The target was a GYD domain-containing protein from the bacterium Limnohabitans, and the sequence used may be just one domain of it. The site was a mostly helical surface, with contributions from a strand and nearby loops, that mixed hydrophobic and charged side chains.

Target sequence: MALYLVRSRYTPTAFQGMLAAPSDRGEAAKALFKSMGFKTHEVLFSISNGSIVCLIEGTAEQITEAQMITMSTGAFAEIQVEELISTKAMKAAMTSAGAKAAKYKAPNK

The binder was a 117-residue nanobody, numbered sequentially along its chain rather than by an antibody scheme.

Starting sequence: DVQLVESGGGVVQPGGSLRLSCVASGYTFSRYLMGWYRQAPGKEREKVAHIFSTGSTDYADSAKGRFTISRDESKNTVYLQMNSLRPEDTAAYYCRAIGFAPFDDYWGQGTLVTVSS

Structure prediction before any mutation:
Amino acid sequence: MALYLVRSRYTPTAFQGMLAAPSDRGEAAKALFKSMGFKTHEVLFSISNGSIVCLIEGTAEQITEAQMITMSTGAFAEIQVEELISTKAMKAAMTSAGAKAAKYKAPNK
Amino acid sequence: DVQLVESGGGVVQPGGSLRLSCVASGYTFSRYLMGWYRQAPGKEREKVAHIFSTGSTDYADSAKGRFTISRDESKNTVYLQMNSLRPEDTAAYYCRAIGFAPFDDYWGQGTLVTVSS
């Protein structure tokens, strides 16, 4: 299980559908992701480029399946996926890396 | 392309039972998450139950233990069995088919349930 930030940019056709029949795309996405086995933290709309933005937990295999399904709909022009860790995990990595780096010899010394 | 038609609503006394049906056309279960929603007079529409493509289910707290969502793929039909009905269950009940695309999110016209003594 890993944390992913998924940005899915809507096509003009998807926006036409939203205007014709408004719906809560956050509520829909949460239900659909739950059906696929994800844990969903947030679903938001990015005003910068017209994307639905999802913070979800799952496996890389689940992310791949979700990409195939969502891209096949014709509603999305682009999907970007970013794997994330918490800033607590980032700090733990700093501590471990620091200890390991202290054991390495500098190559020019 | 998807059309949803609800039936089975009516007037019942508290403690009674009703079974709602939602017949779908242009529909395949593997493509859509199916659900029941309700709207009481003067209230916002709310989820009652979802049935996932895997067959697993999810219920609103108000429905747990009393309502059962199920489906029959051979009849393209989704059901809501409502037992131990209460006056607060009085609402218009709507069937919904949910897809990732905004143009693949469909609602039925609704069926009225009235629970009164």

All structures here were modeled, so every effect on binding is a prediction rather than a measurement. Each round mutated the best nanobody so far, the running best, and was compared with it. Mutated residues always belong to the nanobody, and the residues they touched belong to the target.

Round 1 changed phenylalanine 52 to tyrosine in CDR2, where the ring lay against the target's Lys34 and Ser35. The calculation strongly disfavored it. The variant had no reliable placement on the target, so one can only guess that the added hydroxyl fitted poorly.

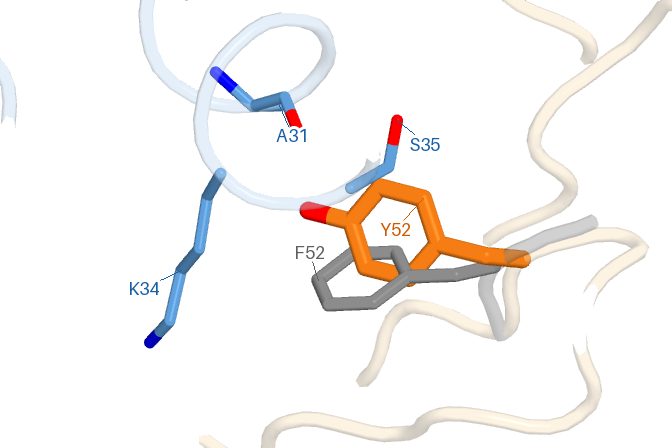
Phenylalanine 52 to tyrosine, laid onto the earlier pose near Ala31, Lys34 and Ser35, with the old side chain gray, the new one orange and target residues blue. Here and below, any dashes link polar atoms that lie close in one sampled model; the text counts only contacts that most of the models share.

Round 2 took leucine 33 to methionine in CDR1. The leucine had rested on Ala31 and Leu32. This was predicted to weaken binding greatly, and no dependable pose emerged. A longer, more flexible chain may suit that small hydrophobic patch less well than a branched one.

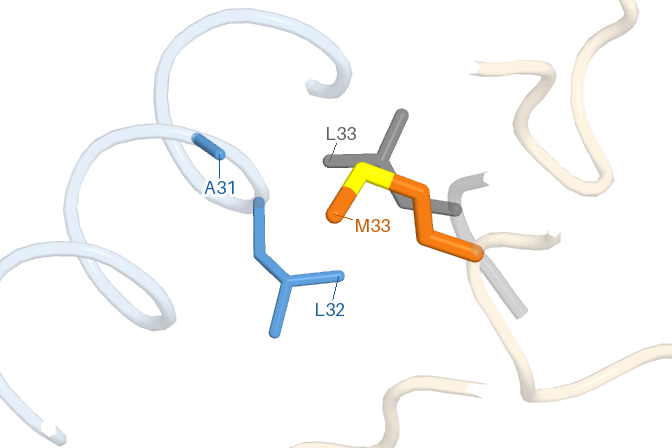
Leucine 33 to methionine, near target Ala31 and Leu32.

Round 3 combined threonine 54 to glutamine in CDR2 with arginine 96 to phenylalanine and alanine 101 to phenylalanine in CDR3. Thr54 had grazed Ser35, Arg96 had formed a salt bridge with Glu27 while close to the like-charged Arg25, and Ala101 had leaned on Thr73. The result was a much poorer predicted binder, with an uncertain pose. The lost charge pair and the added bulk were both plausible causes.

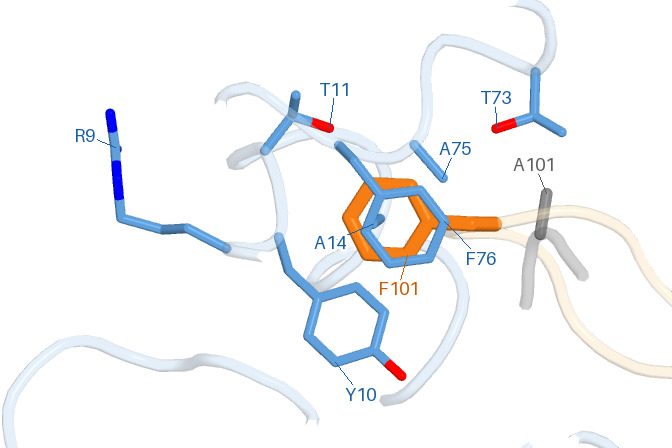
Alanine 101 to phenylalanine, laid onto the earlier pose near Tyr10, Thr73, Ala75 and Phe76.

Round 4 made phenylalanine 52 to tryptophan, threonine 54 to serine and alanine 101 to arginine, altering the contacts with Lys34, Ser35 and Thr73. Together these were expected to hurt badly. The model could not settle on a complex, perhaps because two side chains had grown considerably.

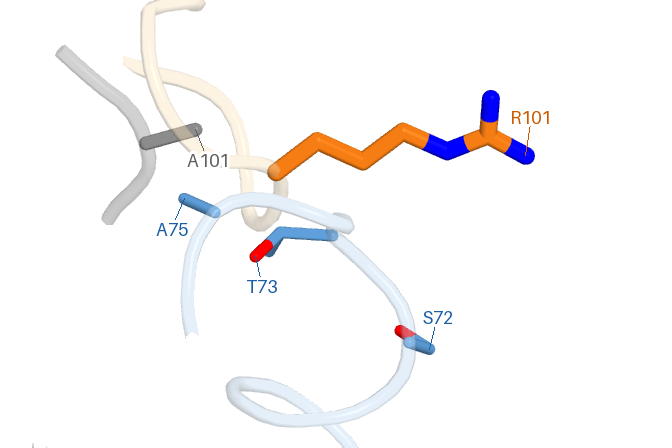
Alanine 101 to arginine, laid onto the earlier pose near Ser72, Thr73 and Ala75.

Round 5 tried leucine 33 to valine, again over Ala31 and Leu32. The calculation favored it, and Val33 entered the running best. Valine kept both contacts, suggesting that a compact branched side chain was enough, though the contacts did not explain the gain.

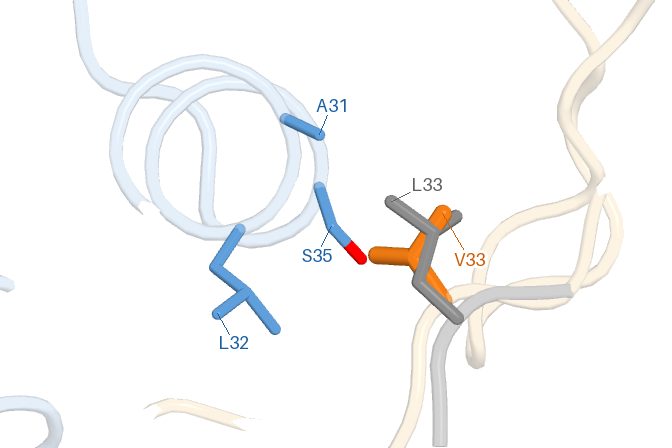
Leucine 33 to valine, near target Ala31, Leu32 and Ser35.

Round 6 brought together histidine 50 to lysine, phenylalanine 52 to tyrosine and aspartate 58 to glutamine, all in CDR2. His50 had brushed Ala31, Phe52 had lain on Lys34 and Ser35, and Asp58 had made a salt bridge with Lys34. Binding was predicted to weaken sharply, and the pose was unreliable. Tyr52 had already fared badly alone, so the cost of the charge changes remained unknown.

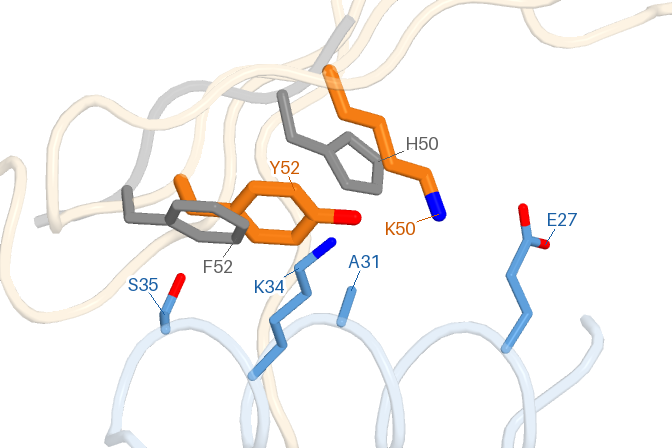
Phenylalanine 52 to tyrosine and histidine 50 to lysine, near target Glu27, Ala31, Lys34 and Ser35.

Round 7 changed serine 53 to histidine, at a CDR2 position that only skimmed Ser35. Predicted binding was about the same, and the running best stood. Histidine made equally faint contact, so its ring probably added little.

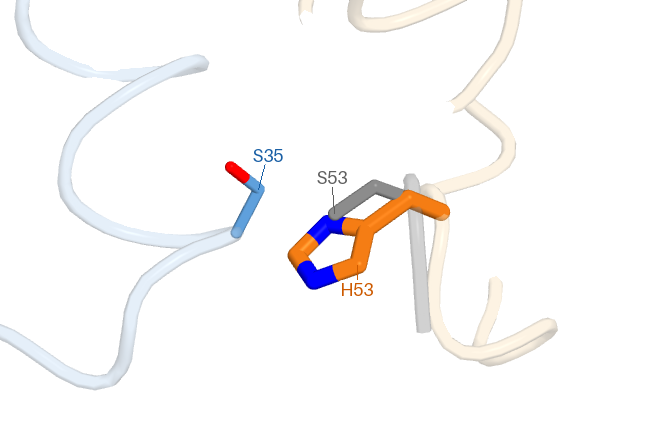
Serine 53 to histidine, beside target Ser35.

In round 8 the mutation was glycine 99 to lysine in CDR3, where the backbone hydrogen-bonded to Arg25. It was heavily disfavored by the calculation, which found no trustworthy pose. A long, positive side chain may have been unwelcome near the target's Arg25 and hydrophobic Leu32.

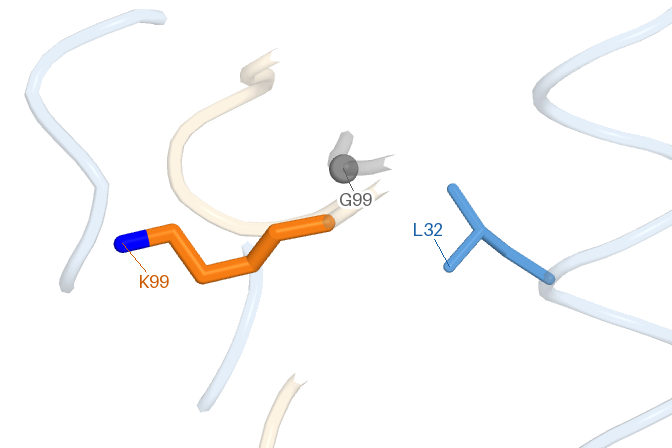
Glycine 99 to lysine, laid onto the earlier pose near Leu32.

Round 9 tested serine 53 to glycine, removing the side chain beside Ser35. This was expected neither to help nor to hurt, and it was not kept. Glycine made no lasting contact, further evidence that the position contributed little in this design.

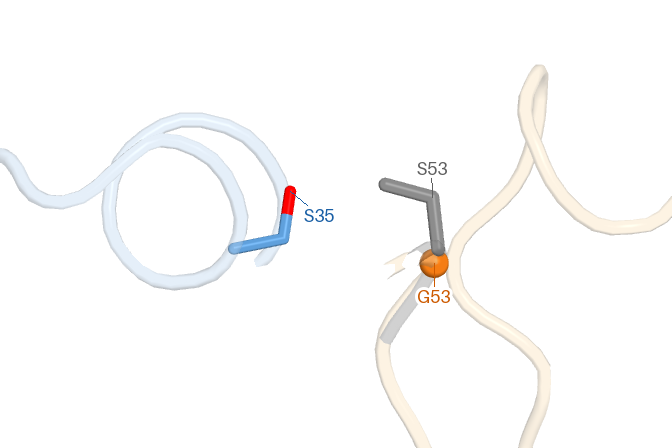
Serine 53 to glycine, beside target Ser35.

Round 10 switched aspartate 105 to lysine in CDR3, replacing a salt-bridge partner of Arg25. The variant was a far poorer predicted binder and lacked a credible pose. The reversal probably turned attraction into repulsion.

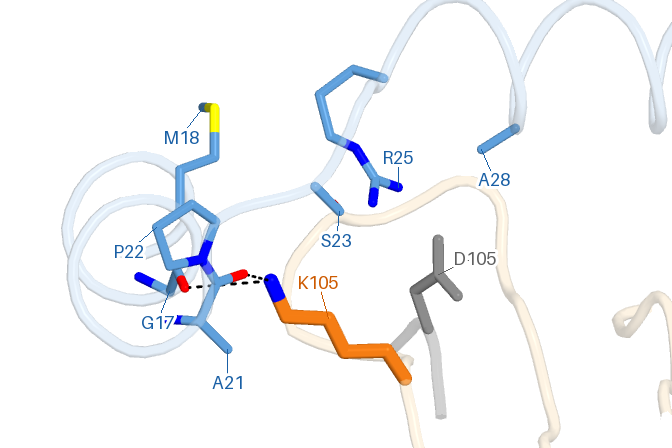
Aspartate 105 to lysine, near target Ala21, Ser23, Arg25 and Ala28.

Round 11 changed aspartate 105 to asparagine, opposite the same Arg25. This too was predicted to weaken binding greatly, leaving the pose unresolved. Asparagine is nearly aspartate's shape but neutral, so the negative charge itself seemed to matter.

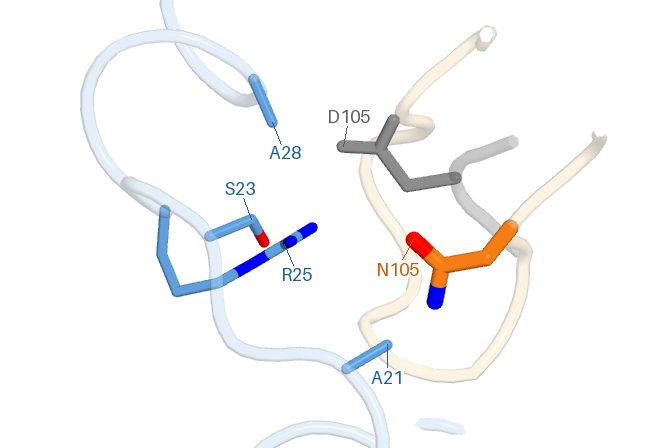
Aspartate 105 to asparagine, near target Ala21, Ser23, Arg25 and Ala28.

Round 12 took phenylalanine 100 to tyrosine in CDR3. The ring had nestled among Leu32, Phe33, Met36, Ile69 and Thr70, with its backbone hydrogen-bonded to Arg25. The calculation disfavored the mutation. Tyrosine kept Leu32, Met36 and Ile69 but lost Phe33 and Thr70, and the backbone bonds from positions 99 and 100 to Arg25 both vanished. A hydroxyl is costly to bury in a greasy pocket and may have displaced the loop.

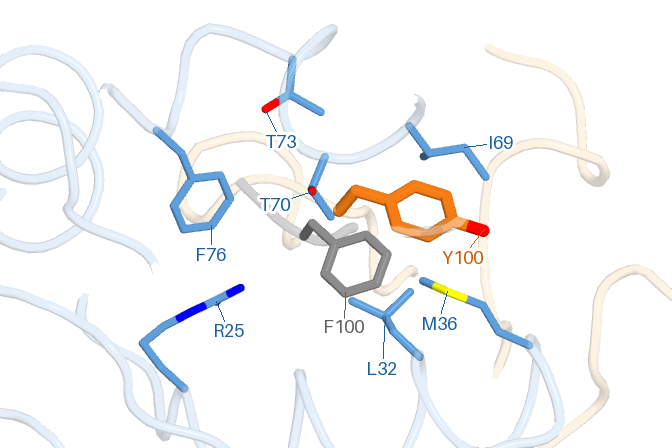
Phenylalanine 100 to tyrosine, among target Arg25, Leu32, Met36, Ile69 and Thr70.

Round 13 joined aspartate 58 to asparagine, phenylalanine 100 to leucine and alanine 101 to serine. The old residues had supplied the Lys34 salt bridge, the pocket contacts and, by now, only light touches on Arg25, Thr73 and Ala75. The set was expected to hurt severely, and no convincing complex formed. An underfilled pocket or the lost charge could each have been responsible.

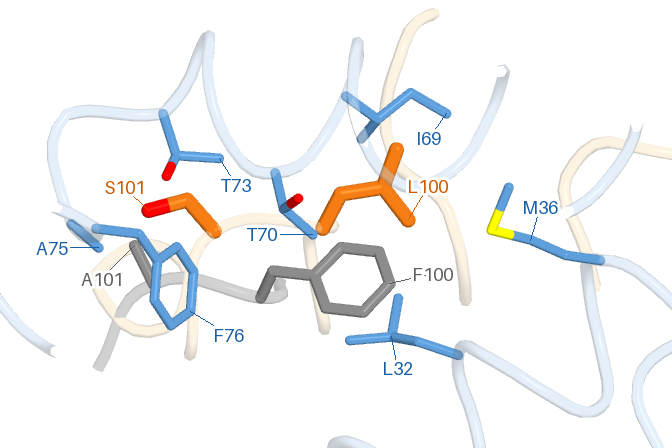
Phenylalanine 100 to leucine and alanine 101 to serine, laid onto the earlier pose near Leu32, Met36, Ile69 and Thr73.

Round 14 changed phenylalanine 100 to tryptophan, in the pocket around Leu32 and Phe33. It was predicted to strengthen binding, and Trp100 joined Val33 in the running best. Tryptophan preserved the backbone bond to Arg25 and the contacts with Leu32, Phe33 and Thr70, reaching Ala29 while giving up Met36 and Ile69. Its broader, mostly nonpolar ring probably filled the pocket better.

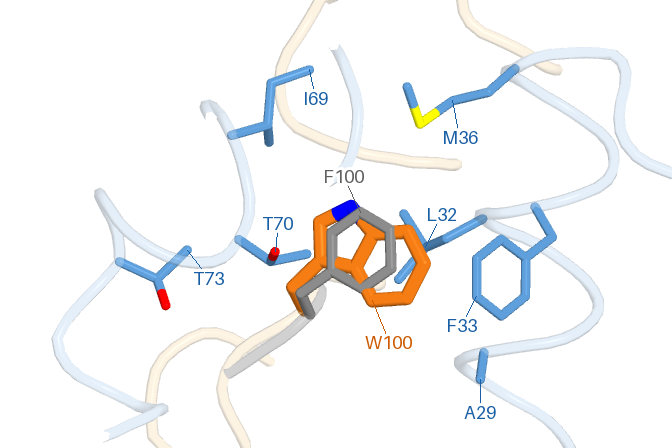
Phenylalanine 100 to tryptophan, among target Ala29, Leu32, Phe33, Met36, Ile69 and Thr70.

Round 15 made phenylalanine 52 to histidine, serine 53 to arginine and aspartate 105 to glutamine. In the running best, Phe52 covered Ala31, Lys34 and Ser35, Ser53 now hydrogen-bonded to Ser35, and Asp105 paired with Arg25. The calculation came out strongly against the trio. His52 lost Ala31, Arg53 traded Ser35 for a salt bridge with Glu65, and Gln105 scarcely reached Arg25. Given rounds 10 and 11, the missing charge at 105 was the leading suspect.

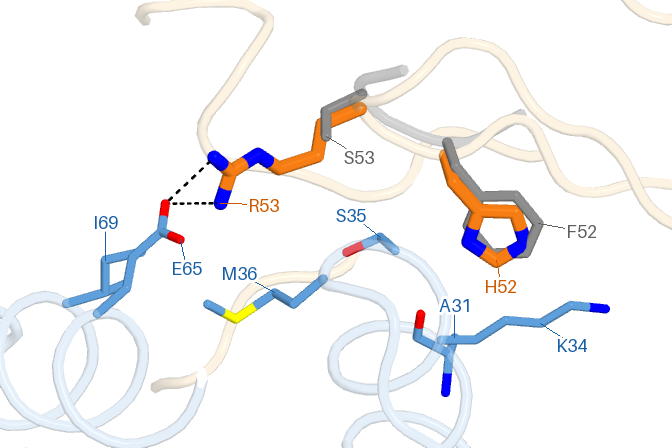
Phenylalanine 52 to histidine and serine 53 to arginine, near target Ala31, Lys34, Ser35 and Glu65.

Round 16 tried proline 102 to glutamine in CDR3, where the ring sat against Tyr10, Ala14, Met18 and Arg25. This gave a poorer predicted binder. Glutamine touched Gly17, Met18 and Ala21 and hydrogen-bonded to Ser23, Arg25 and the Ala21 backbone, but left Tyr10 and Ala14. The nanobody's Trp100 gained Met36 and Phe76 yet lost its backbone bond to Arg25. The new contacts apparently could not replace proline's fit and rigidity.

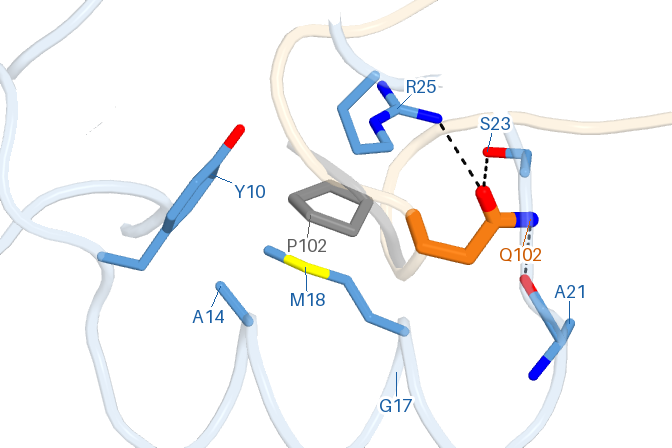
Proline 102 to glutamine, near target Tyr10, Ala14, Met18, Ala21, Ser23 and Arg25.

Round 17 changed arginine 96 to tyrosine, at the position paired with Glu27 and close to Arg25. A large weakening of binding was predicted. Tyrosine held no stable contact, which suggested that the salt bridge outweighed any repulsion between the arginines.

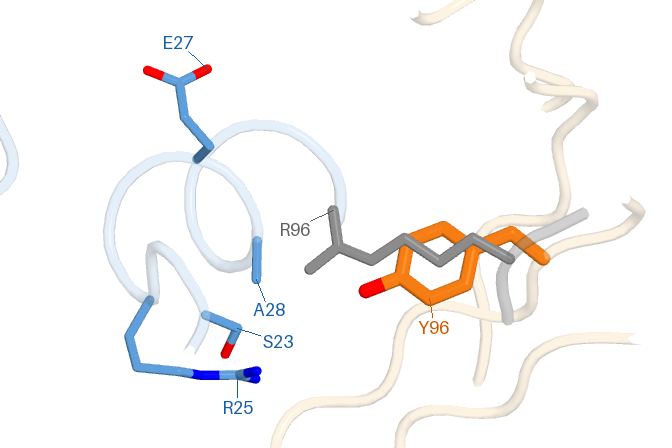
Arginine 96 to tyrosine, near target Ser23, Arg25, Glu27 and Ala28.

Round 18 took alanine 101 to tryptophan, where the methyl group had just grazed Arg25, Thr73 and Ala75. It was expected to hurt a great deal, and its pose was uncertain. Light contact need not mean spare room, and the loop may have had none for so large a ring.

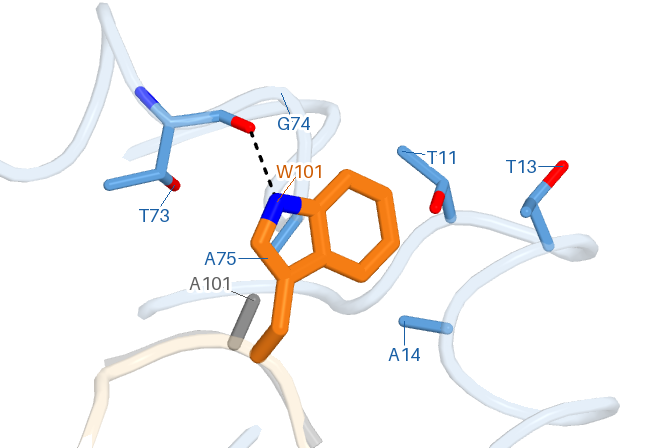
Alanine 101 to tryptophan, near target Thr13, Ala14, Thr73 and Ala75.

Round 19 combined valine 33 to leucine with isoleucine 98 to phenylalanine and glycine 99 to threonine in CDR3. Val33 had touched Ala31 and Leu32, Ile98 had touched Ala28 and Leu32, and Gly99 had bonded to Arg25 through its backbone. The calculation favored the combination, which became the running best. Leu33 and Thr99 retained those contacts, while Phe98 added Ala31. Elsewhere in the nanobody, Asp58 gained packing against Lys34, Phe52 lost Ala31, and Ser53 lost its bonds to Ser35. The wider ring at 98 may have covered the helix better, but no mutation could be credited individually.

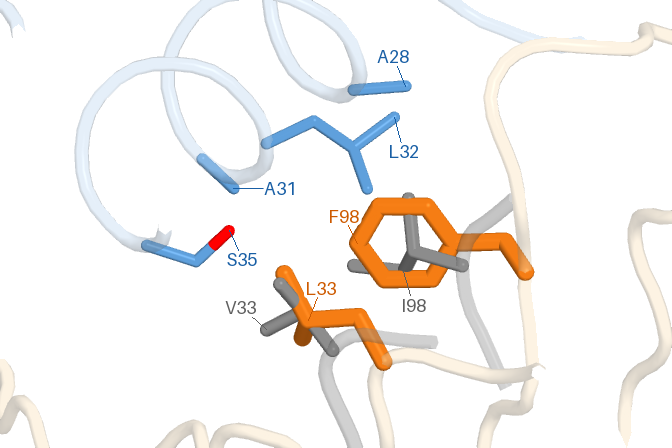
Isoleucine 98 to phenylalanine and valine 33 to leucine, near target Ala28, Ala31, Leu32 and Ser35.

That design was the best overall, a far better predicted binder than the start, with a confidently modeled interface. Position 33 had returned to leucine, so only Phe98, Thr99 and Trp100 were new.

Final sequence: DVQLVESGGGVVQPGGSLRLSCVASGYTFSRYLMGWYRQAPGKEREKVAHIFSTGSTDYADSAKGRFTISRDESKNTVYLQMNSLRPEDTAAYYCRAFTWAPFDDYWGQGTLVTVSS

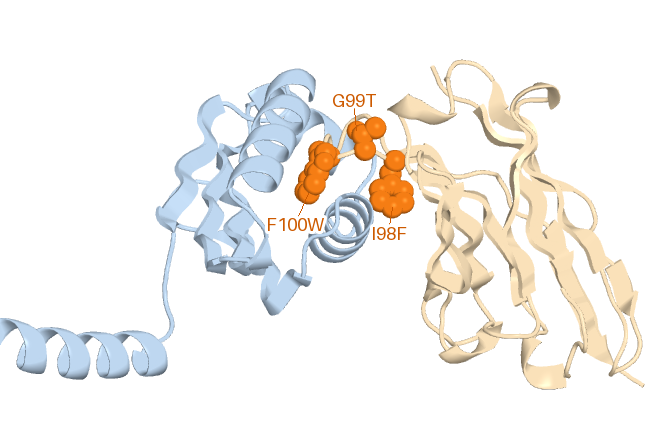
The final complex, with the target pale blue, the binder pale orange and side chains that differ from the start as orange spheres.

Against this target, the predictions favored a hydrophobic CDR3 flanked by charge pairs. Position 100 did best with tryptophan, which finally lay against Ala29, Leu32, Phe33, Thr70 and Phe76. The best design also had phenylalanine at 98 and a branched aliphatic residue at 33 over Ala31 and Leu32, with Phe52 against Lys34 and Ser35. Pro102 and the untested Phe103 covered the patch around Ala14. The target's Arg25 called for a negative charge at 105 and backbone hydrogen bonds from 99 and 100, while Glu27 called for arginine at 96, accompanied by framework Tyr37. Asp58 paired with Lys34, although it was never changed alone.

The predictions argued against neutralizing 96 or 105, tyrosine at 52 or 100, methionine at 33, lysine at 99, glutamine at 102 and bulk at 101. Position 53 tolerated histidine or glycine but gained nothing from either.